# Mutations in a minibinder against a Streptomyces family I36 peptidase inhibitor

The target is a Streptomyces protein of peptidase inhibitor family I36.

Target sequence: MIRIVRRGGAAVVGAVAAVALASSASPASATSGPTFVENWDARCLTSGNVCVHDSAYFNGRTALYEDVDTECVTVPFGVLAAINMTDGPVRFYATTDCTGRSYVEPAENFHSWLDAGPRYSFRM

Starting binder sequence: MTPQEKAEKALNIIQAMDPRAVAAVLLVMMLLKLSKDPEFLEKLEKVVDELLEIAEKYKGQPDKSEEVVDEMYEVFKKYGVIDADEVFDFVQ

Predicted complex (target, then binder):
């Protein structure tokens, strides 16, 4: 949400010529995973996480991803169901590289694509 | 058993029947985890009890998927914890 560090273009009444280059450093973050977990693992309902399943029944091969961010994740299988426990929307793609049309899963929500075909990548 | 454990047991019974039934139990599990309202949590626990009863009633009867979904719909309607008409919209 916050996007701009207030850049003062204002001249400062100061005798000392100090050039301060303000830069914000974003914390390094990267989605952690996949971690393959048992069906109904409690971490799939824990804040900040995404779980994906190769079954429309939210079971089968289940991969847990933690600290999900805007970096594209390629899933090593076709996702037929997903749980988004992050605090923002997560976009799921039929491609492997987060390109093309996406299904946007709202925060704290889940979806099954029984007939809508598999997804292979996602990001916030 | 805790409500979470009861819900997991129900999931294990119905997991091959109908994804709508699975989604309904998962929604209740999510609400159990997120809610801080004790009255709402008390209702959710009763919902879990009834969902597990439905699962056990139809255990081993995969051809009864519509009956399971119909009975689960009535549970949600009875307790009003979730809009019963929307609970099955999580499957496409």
């Amino acid at each position: 949400m916050i996007r701009i560090v207030r850049r003062g273009g204002a001249a400062v009444v100061g005798a000392v010529a100090a050039v301060a280059l303000a830069s914000s450093a974003s914390p390094a973050s990267a989605t952690s995973g996949p971690t393959f977990v048992e069906n109904w693992d409690a971490r799939c309902l824990t804040s900040g996480n995404v779980c994906v399943h190769d079954s429309a029944y939210f079971n089968g091969r289940t991969a847990l991803y933690e600290d999900v961010d805007t970096e594209c994740v390629t899933v090593p299988f076709g996702v037929l169901a997903a749980i988004n426990m992050t605090d923002g929307p997560v976009r799921f793609y039929a491609t492997t590289d987060c390109t093309g049309r996406s299904y946007v899963e709202p925060a704290e929500n889940f979806h099954s694509w029984l007939d809508a075909g598999p997804r292979y990548s996602f990001r916030m | 058993m805790t409500p979470q454990e009861k819900a997991e047991k129900a999931l294990n019974i119905i997991q091959a029947m109908d994804p709508r039934a699975v989604a309904a139990v998962l929604l209740v599990m999510m609400l159990l985890k997120l809610s801080k309202d004790p009255e709402f949590l008390e209702k959710l626990e009763k919902v879990v009890d009834e969902l597990l009863e439905i699962a056990e009633k139809y255990k081993g009867q995969p051809d009864k998927s519509e009956e399971v979904v119909d009975e689960m719909y009535e549970v949600f309607k009875k307790y009003g914890v979730i809009d019963a008409d929307e609970v099955f919209d999580f499957v496409q």

Every structure and binding outcome described here comes from computational prediction, and none has been measured.

Round 1. The mutation E8K, in the binder's first helix, improves predicted binding and is carried forward. Glutamate and lysine both lie against the target's W40, while nearby the binder's V22 takes over from L26 in touching that tryptophan. Lysine may be the better neighbor because an electron-rich indole ring generally suits a long, positively charged side chain better than a carboxylate.

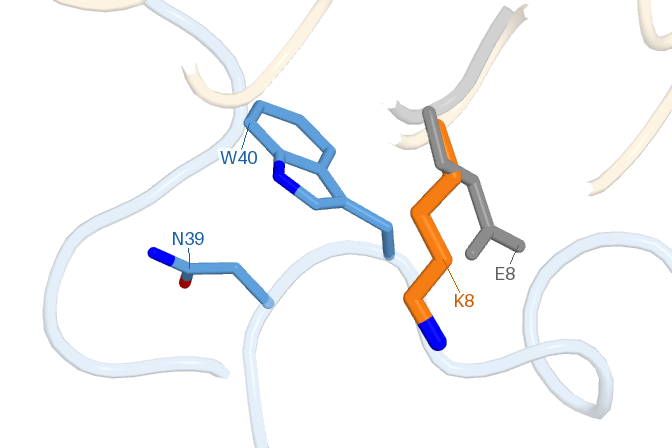
Close-up of E8K, with the old side chain in gray, the new one in orange and target residues N39 and W40 in blue. The close-ups each come from a single predicted structure, whose polar contacts are dashed; the discussion ignores those that don't recur across predictions.

Round 2. With Q15F, further along the first helix, the design is expected to be a much weaker binder, and glutamine stays. Q15 rests on the target's W40 and forms a hydrogen bond with its N59. With phenylalanine, the binder cannot be placed reliably on the target. A rigid ring with no amide could not keep that hydrogen bond, which may be part of the cause.

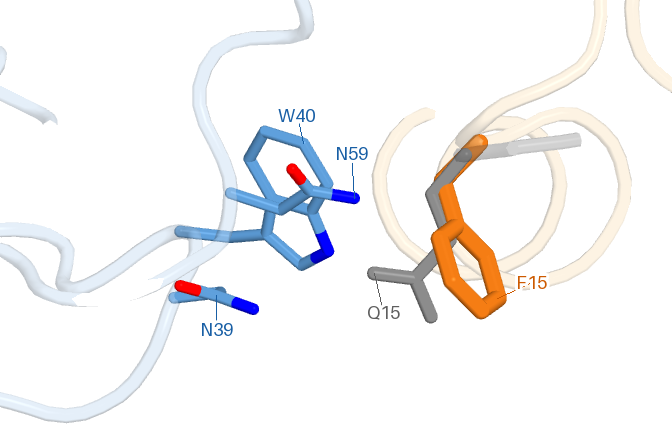
Q15F beside target residues N39, W40 and N59.

Round 3. L11D, in the same helix, greatly reduces predicted binding and is set aside. Leucine supplies a nonpolar surface for the target's W40, whereas the aspartate variant yields no dependable model of the complex. A likely reason is that a short, charged side chain covers the ring poorly and is costly to remove from water.

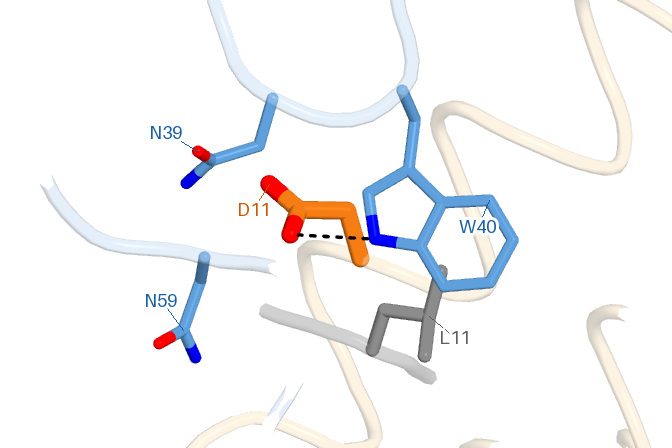
L11D, shown with N39, W40 and N59 of the target.

Round 4. F90K, in the binder's fifth helix, gives what is expected to be a stronger binder, and it joins E8K in the best design so far. Like phenylalanine, lysine lies against the target's F110 and keeps a main-chain hydrogen bond with S112. It also forms a hydrogen bond with the target's N109. Its hydrocarbon stem appears to stand in for the ring, so the position gains a polar partner while retaining its packing.

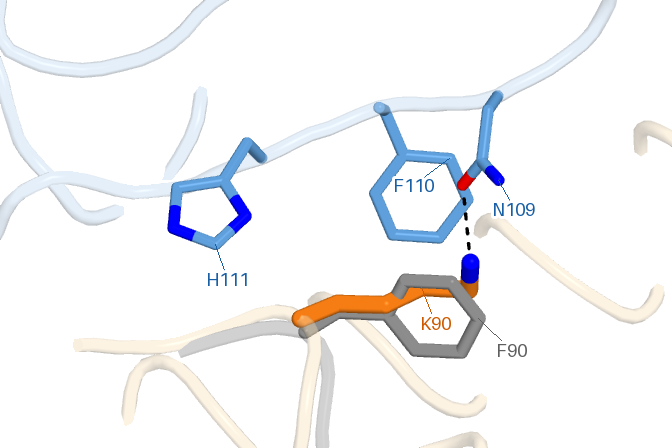
The site of F90K, with target residues N109, F110 and H111.

Round 5. Predicted binding is sharply reduced by K90S, so lysine is retained. Serine preserves the main-chain pairing with the target's S112 and adds a backbone hydrogen bond to H111, but the contacts with N109 and F110 disappear. The binder's K33 also loses its hydrogen bond to the backbone of target L45. Serine is probably too short to cover F110 as both phenylalanine and lysine do.

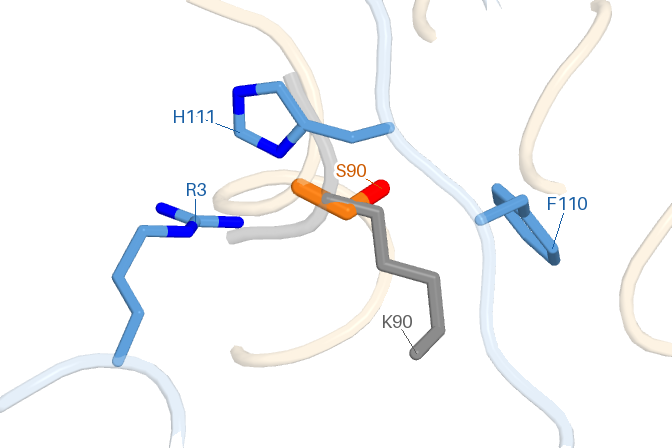
K90S near target residues R3, F110 and H111, with the old binder superimposed on the new pose.

Round 6. L26M, in the binder's second helix, is expected to make binding much weaker and is not kept. Leucine sits against the target's F58 and F110; methionine touches both and also reaches W40 and I83. The wider reach does not explain the loss. Possibly the compact, branched leucine fits these aromatic rings better than a flexible chain that must be ordered on binding.

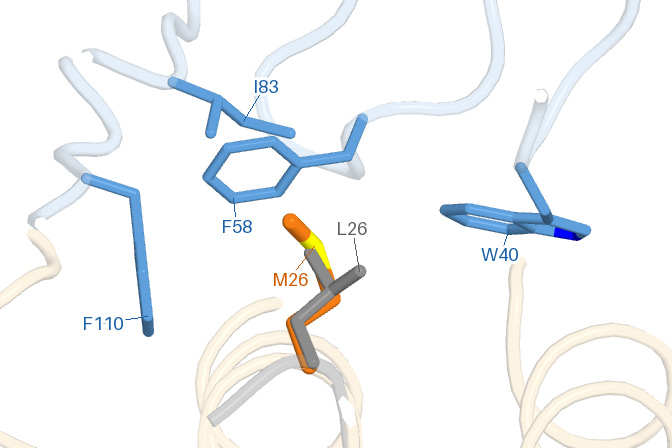
L26M among the target's W40, F58, I83 and F110.

Round 7. The mutation P19Y, early in the second helix, reduces predicted binding by a wide margin, and proline remains. Tyrosine meets the same target residues, Y57 and L114, but the binder settles in a different position. At its C terminus, V91 loses contact with the target's L114, and Q92 loses its main-chain hydrogen bond to that residue. The larger ring may displace the binder enough to loosen its tail.

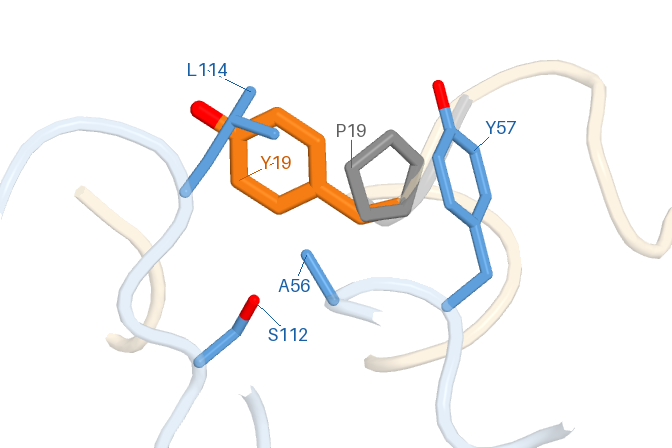
P19Y with the surrounding target residues A56, Y57, S112 and L114.

Round 8. V91T, in the binder's C-terminal loop, yields a design expected to bind far more weakly, so valine is kept. Valine fits against the target's S112 and L114, whereas threonine only grazes these residues and H111. The binder's neighboring Q92 also gives up its hydrogen bond to H111. Since valine and threonine are close in size, the result suggests that this spot needs a nonpolar methyl group where threonine offers a hydroxyl.

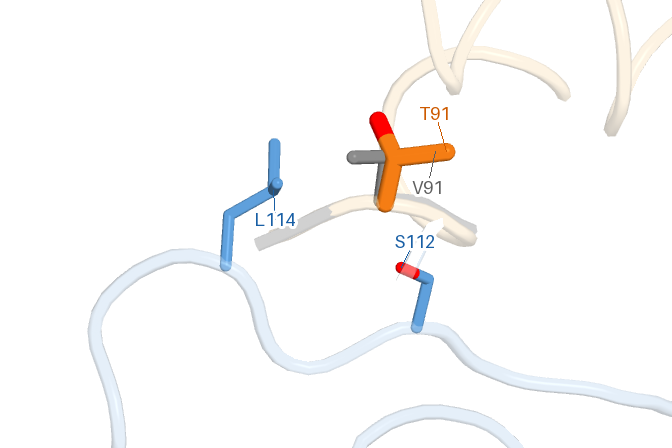
V91T next to S112 and L114 of the target.

Round 9. With Q15I, predicted binding is greatly reduced, and the mutation is dropped. Isoleucine still touches the target's W40 and N59, but it cannot form glutamine's hydrogen bond to N59. Both nonpolar replacements, phenylalanine and isoleucine, fare badly at this position, which points to the amide as the useful part of Q15.

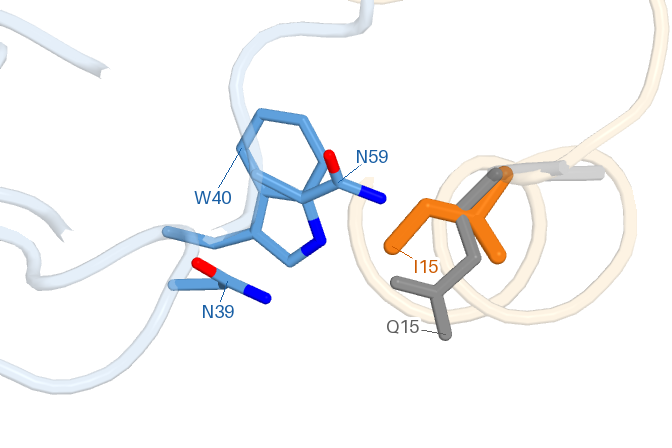
A view of Q15I and target residues N39, W40 and N59.

Round 10. K8W is expected to produce a much weaker binder, and lysine stays in place. Tryptophan keeps the contact with the target's W40 and spreads onto D41 and L45, while the binder's Q15 gains a backbone hydrogen bond to N59. However, binder residues N12 and K33 lose their hydrogen bonds to target W40 and T46, respectively, and binder V22 parts from target Y57. Making room for the bulky ring seems to cost more than its added surface returns.

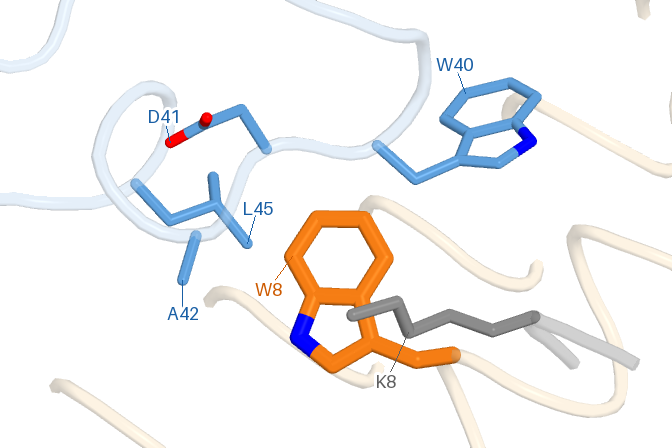
K8W alongside the target's W40, D41, A42 and L45.

Round 11. K90G lowers predicted binding steeply and is not adopted. Lysine engages the target's N109, F110 and S112, but the glycine variant's placement is too uncertain for its contacts to be read. Glycine has no side chain to cover F110, and its flexibility may also unsettle the end of the binder's fifth helix.

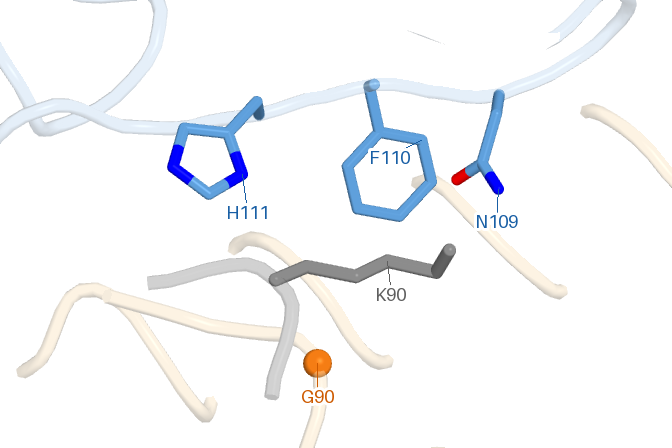
K90G, drawn with target residues N109, F110 and H111.

Round 12. A16E, in the first helix, greatly improves predicted binding and is carried forward with E8K and F90K. Alanine only brushes the target's Y57, and glutamate makes similarly faint contact with Y57 and N59. Other changes appear near the binder's C terminus: D89 gains a backbone hydrogen bond to target H111, and Q92 comes to rest on target Y103 while losing its own hydrogen bond to H111. The local contacts do not account for so large a gain, and the effect may be indirect.

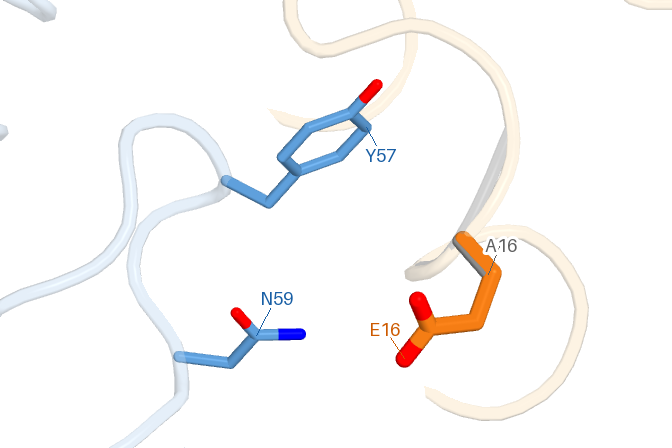
A16E near Y57 and N59 of the target.

Round 13. With K33I, in the second helix, the design is expected to be a weaker binder than the best design so far, which keeps its lysine. K33 lies along the target's L45 and forms hydrogen bonds with T46 and the backbone of A42 and L45. Isoleucine retains only the packing against L45. The difference probably reflects lysine's amino group, a hydrogen-bond donor well suited to exposed oxygen atoms.

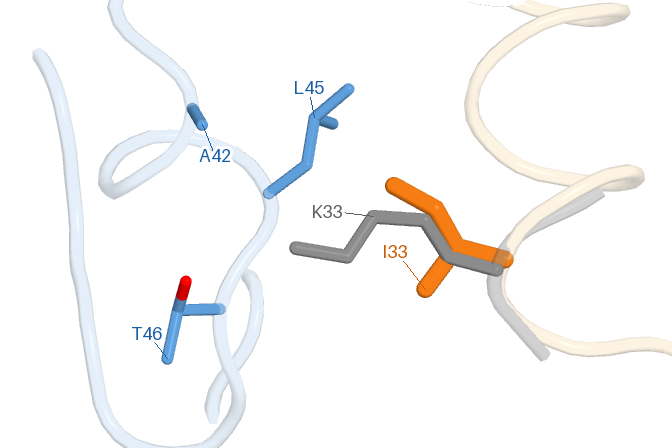
K33I facing target residues A42, L45 and T46.

Round 14. P19L brings a large reduction in predicted binding and is discarded. In the best design so far, proline touches the target's Y57; leucine extends to A56, S112 and L114 as well. Binder residues E16 and M30 gain packing against target Y57 and N109, respectively, but Q15 comes off target W40, and V22 comes off both W40 and F58. As with tyrosine, a larger residue here appears to disturb the fit of other parts of the binder.

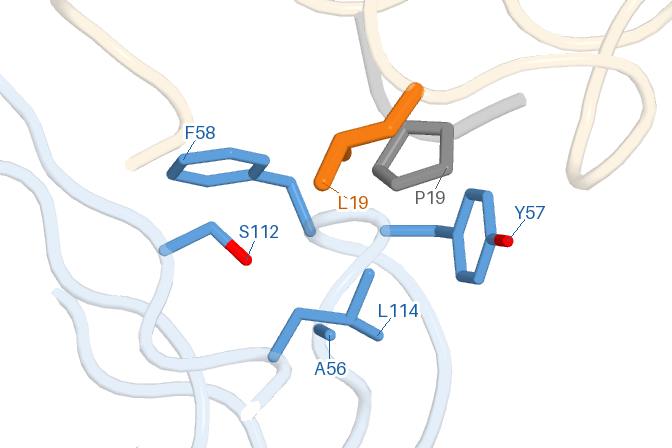
P19L amid the target's A56, Y57, F58, S112 and L114.

Round 15. Predicted binding is reduced by the charge reversal E16K, so glutamate is retained. Lysine skims the target's Y57 without glutamate's light contact with N59, and the backbone hydrogen bond from binder D89 to target H111 is lost. That bond is present with glutamate and absent with both alanine and lysine, which is consistent with an indirect effect. No salt bridge is seen that would explain the preference.

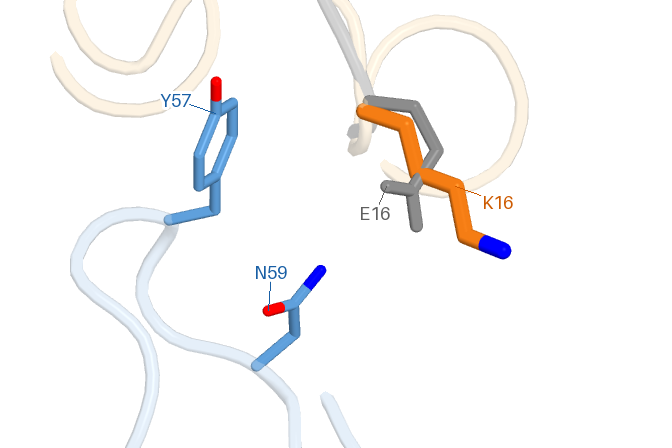
The site of E16K, with target residues Y57 and N59.

Round 16. K90G, now made in the design that carries E16, is expected to give a far weaker binder and is again left out. Glycine holds no stable contact with the target, giving up N109, F110 and S112, and the binder moves. Its A23 and M30 pick up contacts with target F110 and N109, respectively, but D89 loses its backbone bond to target H111, and Q92 loses both its packing against Y103 and its main-chain bond to L114. A substantial side chain at position 90 seems to help hold the whole tail in register.

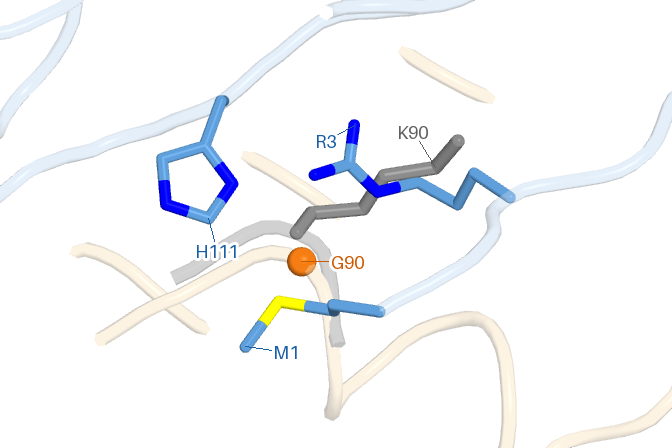
K90G with target residues M1, R3 and H111, the old binder being overlaid on the new pose.

Round 17. The mutation L26R reduces predicted binding severely, and leucine stays. Leucine nestles against the target's F58 and F110, while the arginine variant gives no trustworthy bound arrangement. Burying a long, charged side chain in this nonpolar patch is probably unfavorable, and the earlier result with methionine suggests that shape matters too.

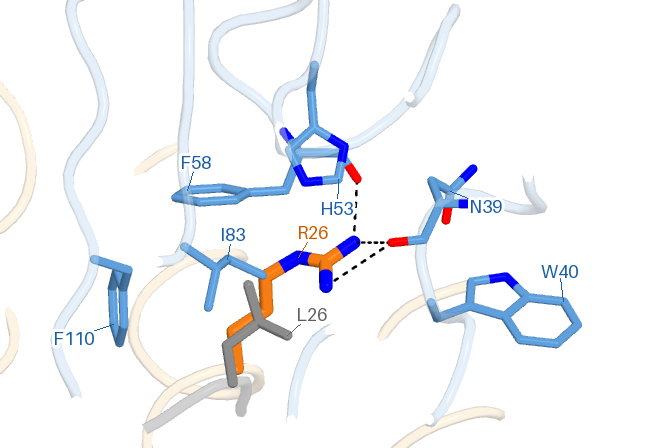
L26R with target residues that include W40, F58, I83 and F110.

The best design overall is the one from round 12, which carries E8K, A16E and F90K. It is expected to be a much stronger binder than the starting design, and its interface is predicted with confidence.

Final binder sequence: MTPQEKAKKALNIIQEMDPRAVAAVLLVMMLLKLSKDPEFLEKLEKVVDELLEIAEKYKGQPDKSEEVVDEMYEVFKKYGVIDADEVFDKVQ

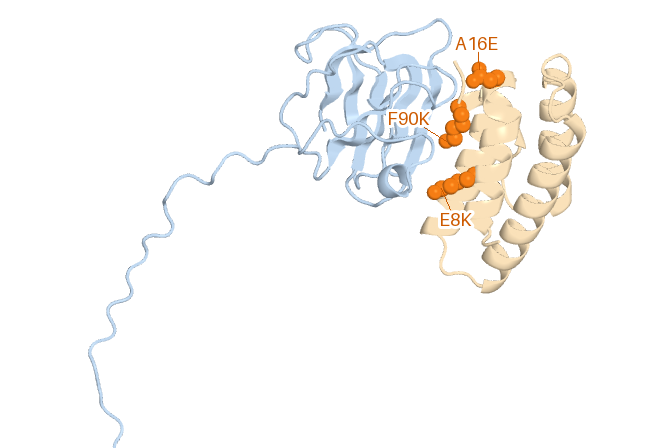
The whole final complex, with the target in pale blue, the binder in pale orange and the side chains from E8K, A16E and F90K as orange spheres.

For this target, the predictions favor a binder that covers the aromatic residues W40, Y57, F58 and F110 with closely fitting nonpolar side chains. On the binder, leucine is preferred at positions 11 and 26, and compact proline at 19. V22, L27, M29, M30 and L34 extend this face, and N12 forms a hydrogen bond with target W40, although none of these is tested by mutation. Around the nonpolar surface, the predictions favor long side chains that both pack and form hydrogen bonds: K8 at the target's W40, Q15 at W40 and N59, and K33 at A42, L45 and T46. Glutamate is preferred at binder position 16, for reasons its faint contacts leave open.

The predictions also favor a binder tail that pairs its main chain with the target's S112, L114 and D115, through K90 and Q92. Position 90 does best with a side chain long enough to cover target F110 and able to bond with N109, as lysine is, and position 91 with a nonpolar one, such as valine, against target L114. They disfavor charge at binder positions 11 and 26, bulky replacements at 8 and 19, nonpolar replacements at 15 and 33, very small residues at 90 and a hydroxyl at 91. Touching more of the target is not enough: tryptophan at 8, leucine at 19 and methionine at 26 all reach further, and all greatly reduce predicted binding.